Scientist: One loop of the target carries an aspartate that the binder surrounds with both side chains and backbone. The target is a MEKHLA domain-containing protein from Lysobacter, and the binder is a 79-residue minibinder.

Target: MPDRTELAAAHALIESSYLHWTGQALSDETDRVDWLYSQAPFALLAHGGQDDPLFIYANTAAQTLFEYSWEQIVGLPSRLSAPQAQRSARATALRQVETEGLVRNYSGLRVSRNGRRFWIESVTLWKLRDAAGGSAGLAALIPSWRSD

Starting binder: SMTLKEIKKDMKKELKKILKKSKDKNEKRYIEAVIEDLDKVTDKEEMKDLLEEISIDMSKNKDLKKMVKYFQKALKKAN

Predicted complex (target, then binder):
């Protein structure tokens, strides 16, 4: 279970960056942090901006989908959630996010902690921006998925 | 021009050099994972994919970026 301070900090980064690139809020719910983390029907993930980026956030839908607890996924290299067959497609999408800030309608093959393969669909990817406007990572909104 | 086998051999040697001089725990972890993946590469497309992944994962690392550019060029010429 994430620390409330850590959760709030991650949400501030993820939500402000989404608003910047899309002009839209991620949620209009009164308690946005709680709804996005605990109740949202979509998976929400983020990794940090350092080399070999590590996951910094996963909502409960993402934890269920990828079969990681919070403690297992935060600090894990995000590259481990994609199989080798997706290297080129993933790299292309990440480069596009870095240069353009936003990629919509991304699809890709992913792998859970237990080796279960599934396609993520209609994914929105966006660049995370720190207070100075610098690159601070990447977030993904995954509204649907299907078995491989 | 170089063969895929020669590219793999030379790249592994370069990765081990960077690993040996590295002072960054995350860099070391990443390079060890790449060496393992490199051993499993069997064709040109897999090598291309690996090089592209390194370019993205280690986008701020000067030594690895230099290595990737060199081997991308070598791979383009390989048959």

Colleague: That aspartate is the target's D52. The binder's second helix faces it and the target's R79, the third helix lies along the target's R87 to R95, and the following loop runs past the target's D51. All structures and outcomes here are computed, and none has been checked by experiment.

Scientist: How does predicted binding shift, if at all, with D57L in the binder?

Colleague: It is predicted to shift sharply downward. Position 57, in the third helix, keeps its backbone hydrogen bond to the target's D52, and the leucine now rests against the target's R79. Elsewhere, binder E52 gains a salt bridge to the target's R95, while binder R29 loses its bridge to D52. That loss may contribute, as may replacing an acid near an arginine with a nonpolar group.

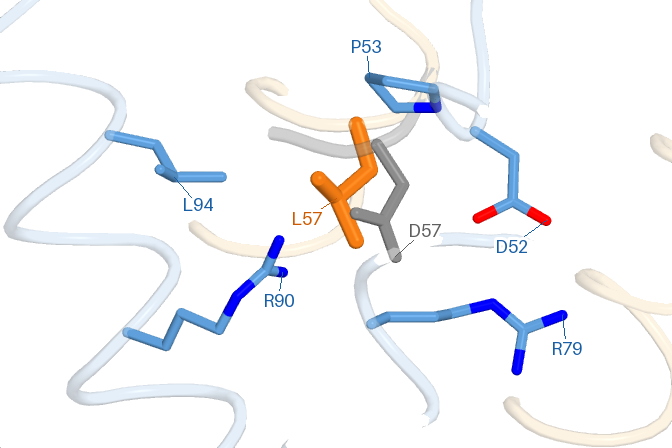
D57L near target D52, R79 and L94, with the old side chain gray, the new one orange and target residues blue. Only one of the repeated predictions is pictured each time, with dashes for its possible hydrogen bonds; the text counts only contacts that most of the models share.

Scientist: Relative to the starting design, would S59P be expected to raise or lower binding?

Colleague: Lower it greatly, the prediction says. Binder S59 sits in the loop and hydrogen-bonds through its backbone to the target's D51. The mutant has no reliable placement on the target. Proline lacks an amide hydrogen and restricts the backbone, either of which could spoil that bond.

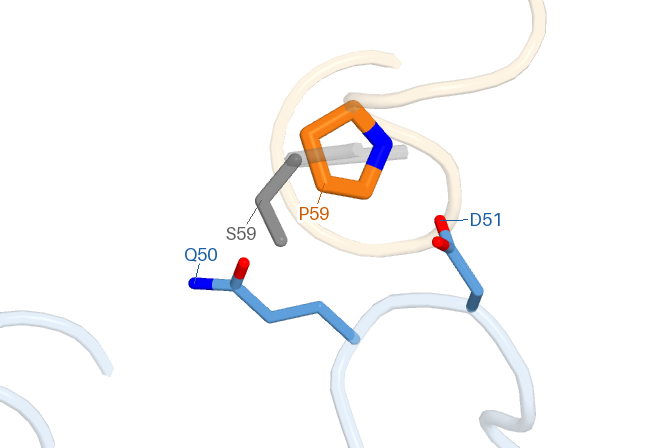
S59P beside target Q50 and D51.

Scientist: Would R29Y/D49M be worth keeping?

Colleague: No, predicted binding declines steeply. Binder R29, in the second helix, pairs with the target's D52 despite lying near the like-charged R79. Binder D49, in the third helix, leans on the target's S88. Both charges go, and the mutant finds no definite position, so I can't divide the blame.

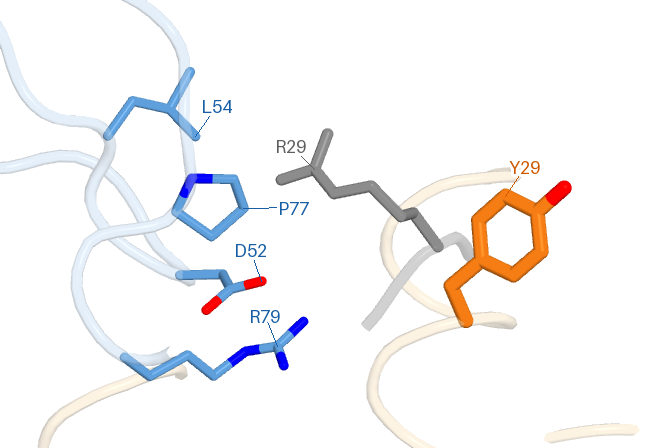
R29Y among target D52, L54, P77 and R79.

Scientist: Suppose I claim that Y30I makes a better binder in the prediction. Do you agree?

Colleague: I disagree; it is predicted to bind far worse. Binder Y30, in the second helix, lies against the target's D52 and R79. With isoleucine, the docking becomes uncertain. A short, branched side chain probably can't cover those residues as a broad aromatic ring does.

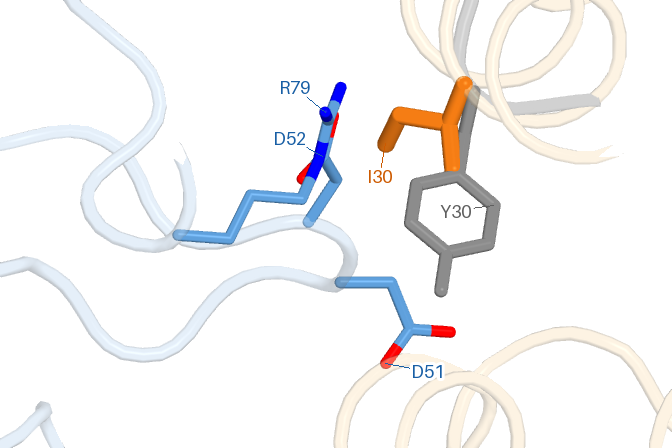
Y30I overlaid on the earlier pose, near target D51, D52 and R79.

Scientist: What does D49N do to complex formation?

Colleague: It is predicted to leave it about the same. The asparagine keeps the contact with the target's S88 and adds a hydrogen bond to it. A similarly sized polar group seems to serve here without the charge. With no clear gain, the starting design remains the best design so far.

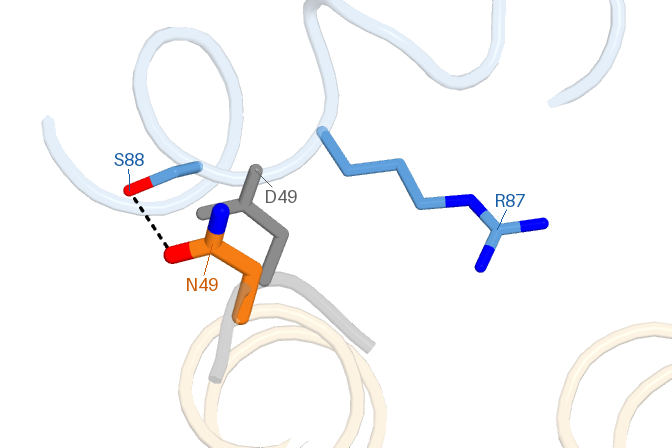
D49N beside target R87 and S88.

Scientist: Does computed binding shift with E46P/N61H?

Colleague: Not appreciably, as modelled, so neither change is kept. Binder position 46, in the third helix, has no lasting target contact before or after. In the loop, H61 makes the same backbone hydrogen bond to the target's D51 as N61, which may explain why a different side chain is tolerated.

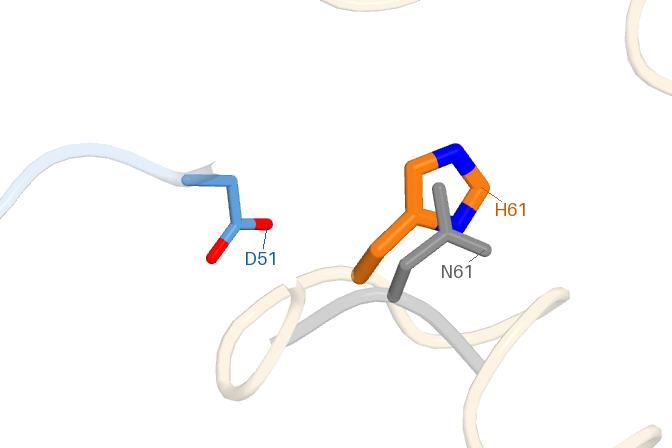
N61H beside target D51.

Scientist: Is Y30H predicted to raise or lower binding?

Colleague: It is predicted to lower it, and by a lot. The tyrosine's contacts with the target's D52 and R79 give way to an unsettled complex. Histidine is aromatic, but smaller and more polar. Taken with Y30I, this suggests that the site needs tyrosine's size and reach, and perhaps its hydroxyl.

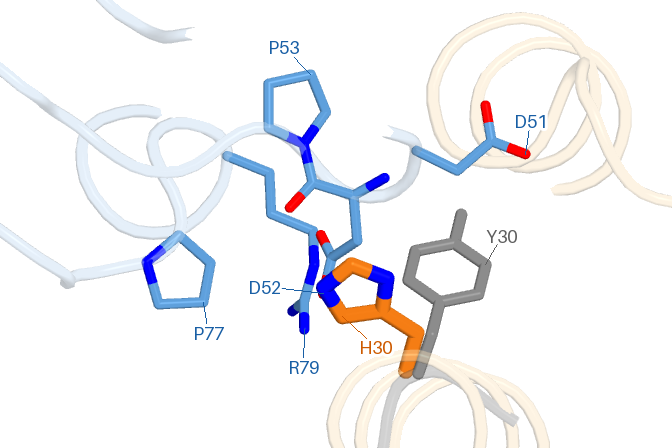
Y30H overlaid on the earlier pose, near target D52, P77 and R79.

Scientist: If E46Y were adopted, would it be worth keeping?

Colleague: No, expected binding falls heavily, and the mutant can't be placed with confidence. Binder E46 has no persistent target contact, so the contacts don't explain it. Losing the charge is an unlikely explanation on its own, since the mutant with proline here holds up.

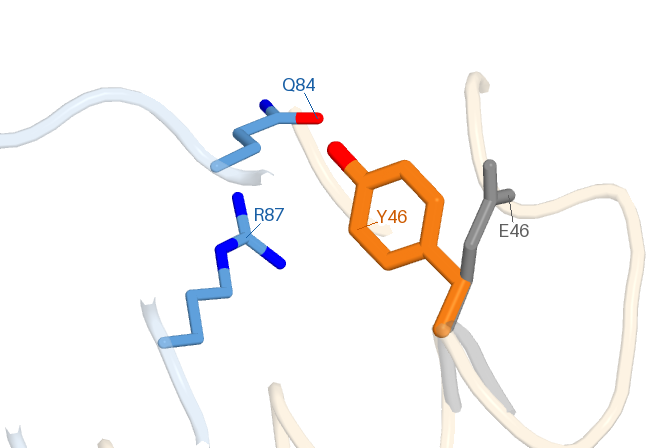
E46Y overlaid on the earlier pose, near target Q84 and R87.

Scientist: My next claim is that I56V improves predicted binding. Agree or disagree?

Colleague: Agree, it is predicted to bind better. Binder position 56, in the third helix, nestles against the target's A91, L94 and R95, and valine keeps all of that with one carbon fewer. Binder E53 also gains contact with the target's S88, including a hydrogen bond to its backbone. The smaller side chain may let the helix settle more snugly. This is now the best design so far.

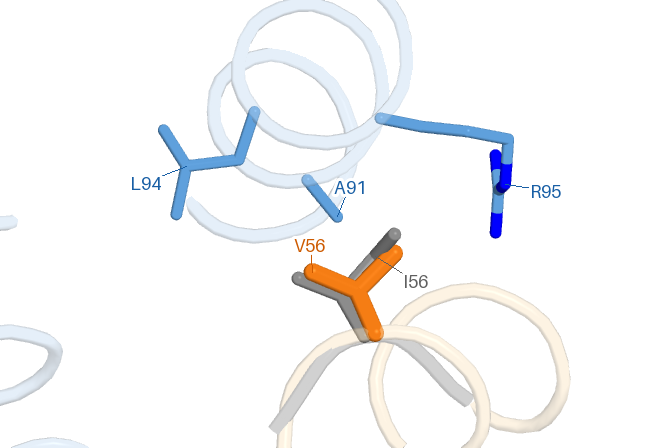
I56V against target A91, L94 and R95.

Scientist: On that design, how does E52W/E53Y affect complex formation?

Colleague: It is predicted to be strongly disfavoured. Binder E52 now makes a backbone hydrogen bond to the target's R95, while binder E53 lies against the target's R87 and S88. No dependable arrangement emerges for the mutant. Bulky rings may crowd this arginine-rich helix while removing complementary charge, though the two changes can't be separated.

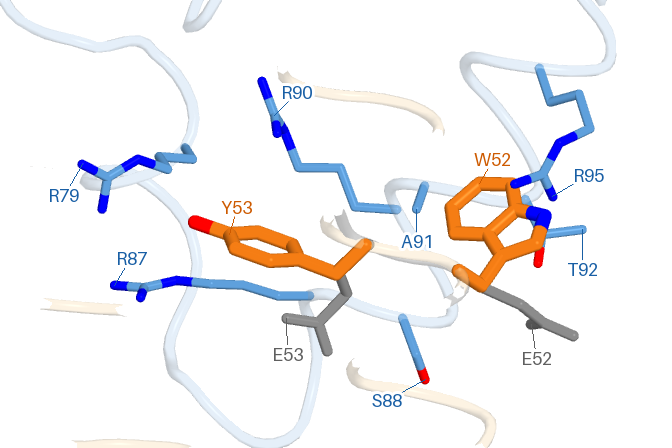
E52W/E53Y overlaid on the earlier pose, near target R87, S88, A91 and R95.

Scientist: Which way, if any, does modelled binding move with D37Q?

Colleague: Far downward, in the prediction, with no settled binding position. Binder D37, in the second helix, forms a salt bridge with the target's R87 in the starting design, but only grazes the target's Q84 in the best design so far. So light a contact doesn't account for the drop. Attraction to the nearby arginine may still matter.

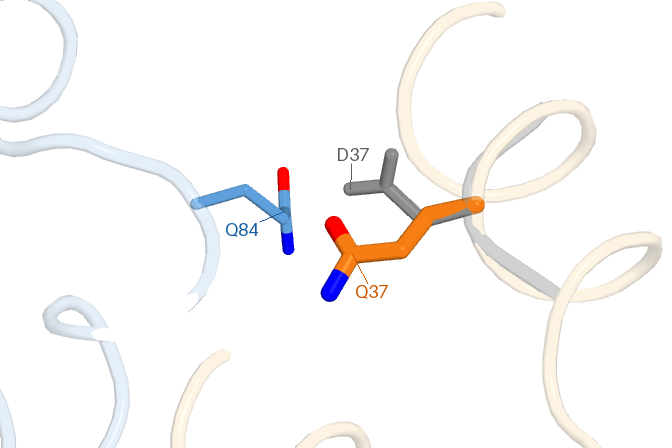
D37Q overlaid on the earlier pose, beside target Q84.

Scientist: Would R29K/E53R be expected to raise or lower binding?

Colleague: It is predicted to lower binding substantially. Lysine keeps the charge that binder R29 offers the target's D52, but with shorter reach and fewer hydrogen-bond donors. Arginine at binder position 53 puts a positive charge where glutamate lies against the target's R87. Repulsion is plausible, but the mutant's placement is uncertain and either change could be responsible.

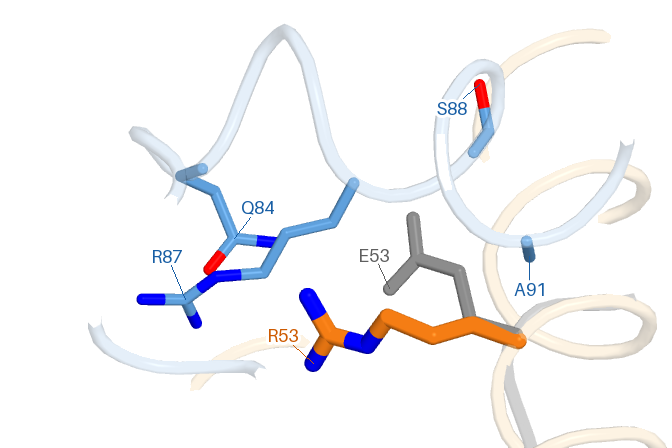
E53R overlaid on the earlier pose, near target Q84, R87 and S88.

Scientist: Is D37H worth adopting?

Colleague: No, modelled binding declines severely and the docking is again unclear. The aspartate's glancing contact with the target's Q84 explains little. Histidine and glutamine both remove the negative charge and add bulk, so the position may want a small acid.

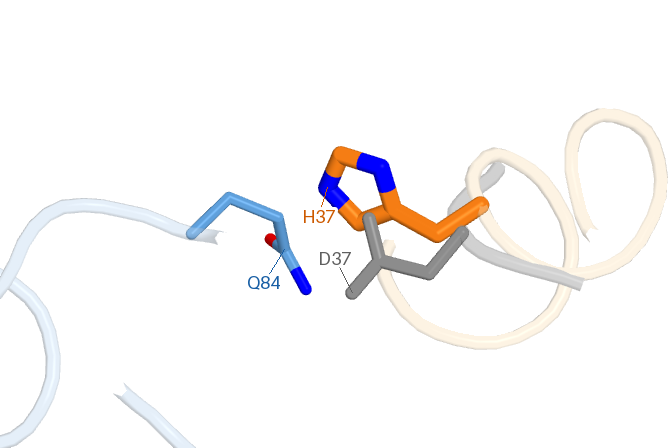
D37H overlaid on the earlier pose, beside target Q84.

Scientist: Say I claim that K28I/A33D beats the best design so far. Do you agree?

Colleague: Agree, predicted binding improves. Both changes are in the binder's second helix. A33 only brushes the target's R79, whereas D33 forms a salt bridge with it. Position 28 makes no sustained target contact as either lysine or isoleucine. The new bridge is the natural explanation, although no mutant tests it alone. Both changes join I56V in the best design so far.

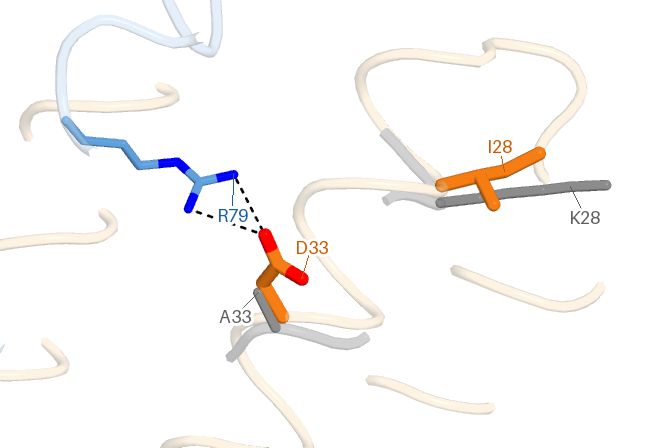
K28I/A33D, with target R79.

Scientist: What is the outlook for complex formation with N26H/E52H?

Colleague: It is predicted to be heavily disfavoured. Binder N26, in the second helix, skims the target's D52 and L54, and binder E52 now only skims the target's S88 and R95. The mutant has no well-defined position. The rings might fit poorly, or the lost acid might matter, but such faint contacts can't settle it.

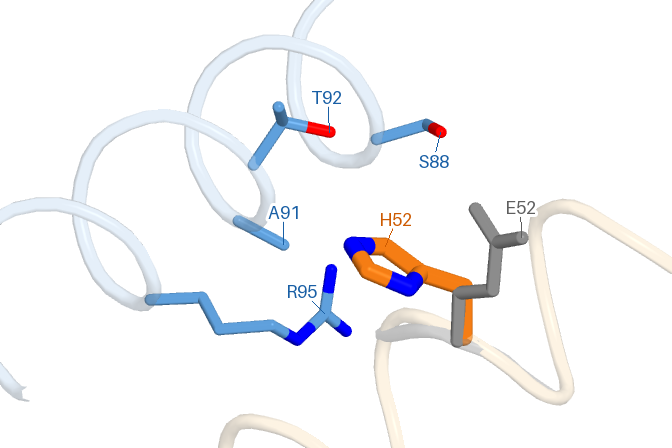
E52H overlaid on the earlier pose, near target S88, A91 and R95.

Scientist: Is binding expected to shift with E53I?

Colleague: It is predicted to drop a long way, leaving the docking in doubt. Binder E53 lies along the target's R87 and S88 and hydrogen-bonds to the S88 backbone. Isoleucine's side chain offers neither hydrogen bonding nor a negative charge. This change stands alone, so it supports a need for glutamate that also fits the tyrosine and arginine mutants.

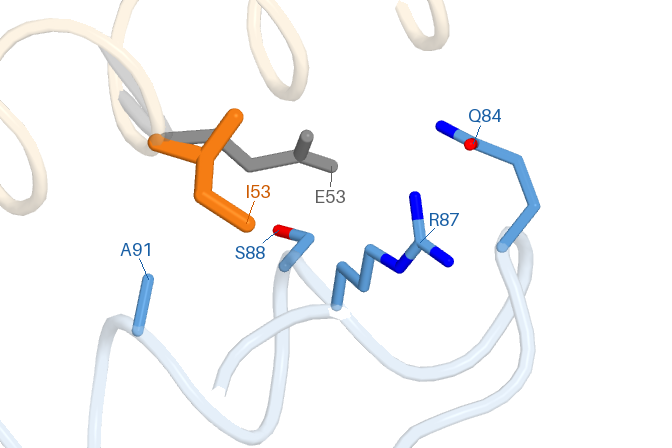
E53I overlaid on the earlier pose, near target R87, S88 and A91.

Scientist: Would R29W raise or lower predicted binding?

Colleague: It is expected to lower it, though less drastically. Binder R29 touches the target's P77 and forms the salt bridge with its D52. Tryptophan keeps P77, reaches the target's L80 and removes the like charge near R79, but gives up the bridge. The added nonpolar contact apparently doesn't repay that loss.

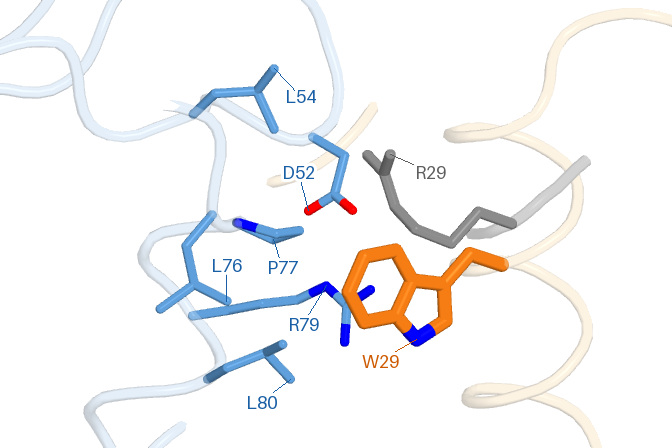
R29W among target D52, P77, R79 and L80.

Scientist: Would K48A be worth keeping?

Colleague: Not especially; predicted binding hardly changes. Binder position 48, in the third helix, has no regular target contact with either side chain. Binder E52 gains a salt bridge to the target's R95, but that brings no clear benefit, and the change is not kept.

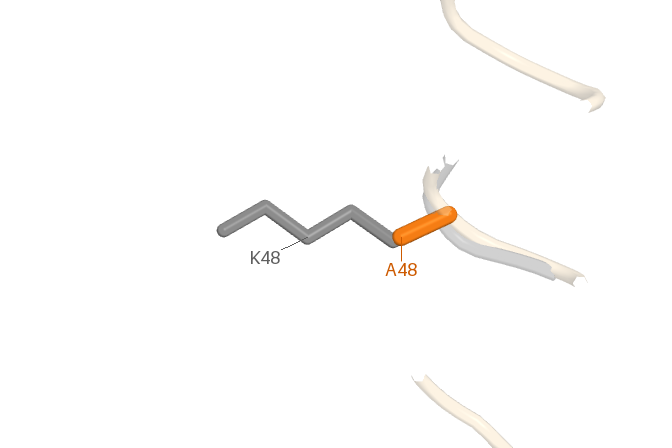
K48A, with no target residue close enough to draw.

Scientist: Which design comes out best overall?

Colleague: The one carrying K28I/A33D/I56V. It is predicted to bind better than the starting design, and its interface is modelled with confidence.

Final binder: SMTLKEIKKDMKKELKKILKKSKDKNEIRYIEDVIEDLDKVTDKEEMKDLLEEISVDMSKNKDLKKMVKYFQKALKKAN

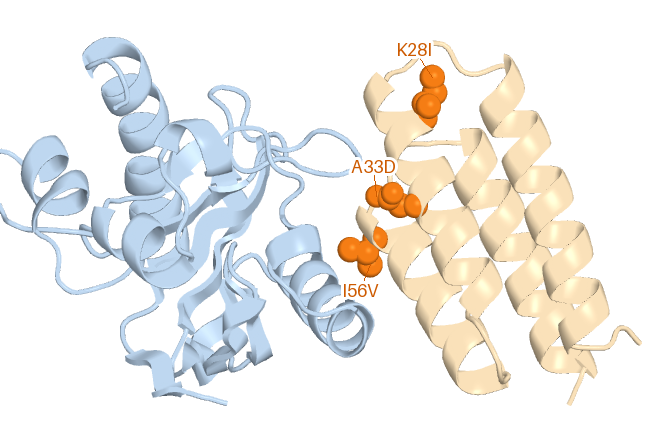
The final complex, with the target pale blue, the binder pale orange and the side chains that differ from the start as orange spheres.

Scientist: So what does this target want from a binder?

Colleague: Around the target's D52 and R79, the predictions favor arginine at binder position 29 for the salt bridge, tyrosine at 30 for broad contact, and aspartate at 33 to pair with R79, though that aspartate only appears together with I28. Along the target's helix, they favor glutamate at binder position 53 against R87 and S88, and a compact valine at 56 against A91, L94 and R95. Either aspartate or asparagine suits position 49 beside the target's S88, and binder S55 hydrogen-bonds to the target's R95.

Binder residues 57 to 61 hold the target's D51 and D52 largely through backbone hydrogen bonds, so the predictions favor preserving that stretch's shape, with aspartate at 57 and no proline at 59. They also favor keeping binder D37 and avoiding tyrosine at 46, for reasons the contacts leave unclear. Above all, they disfavor trading the charged residues at the interface for nonpolar or aromatic ones, even where that adds contact.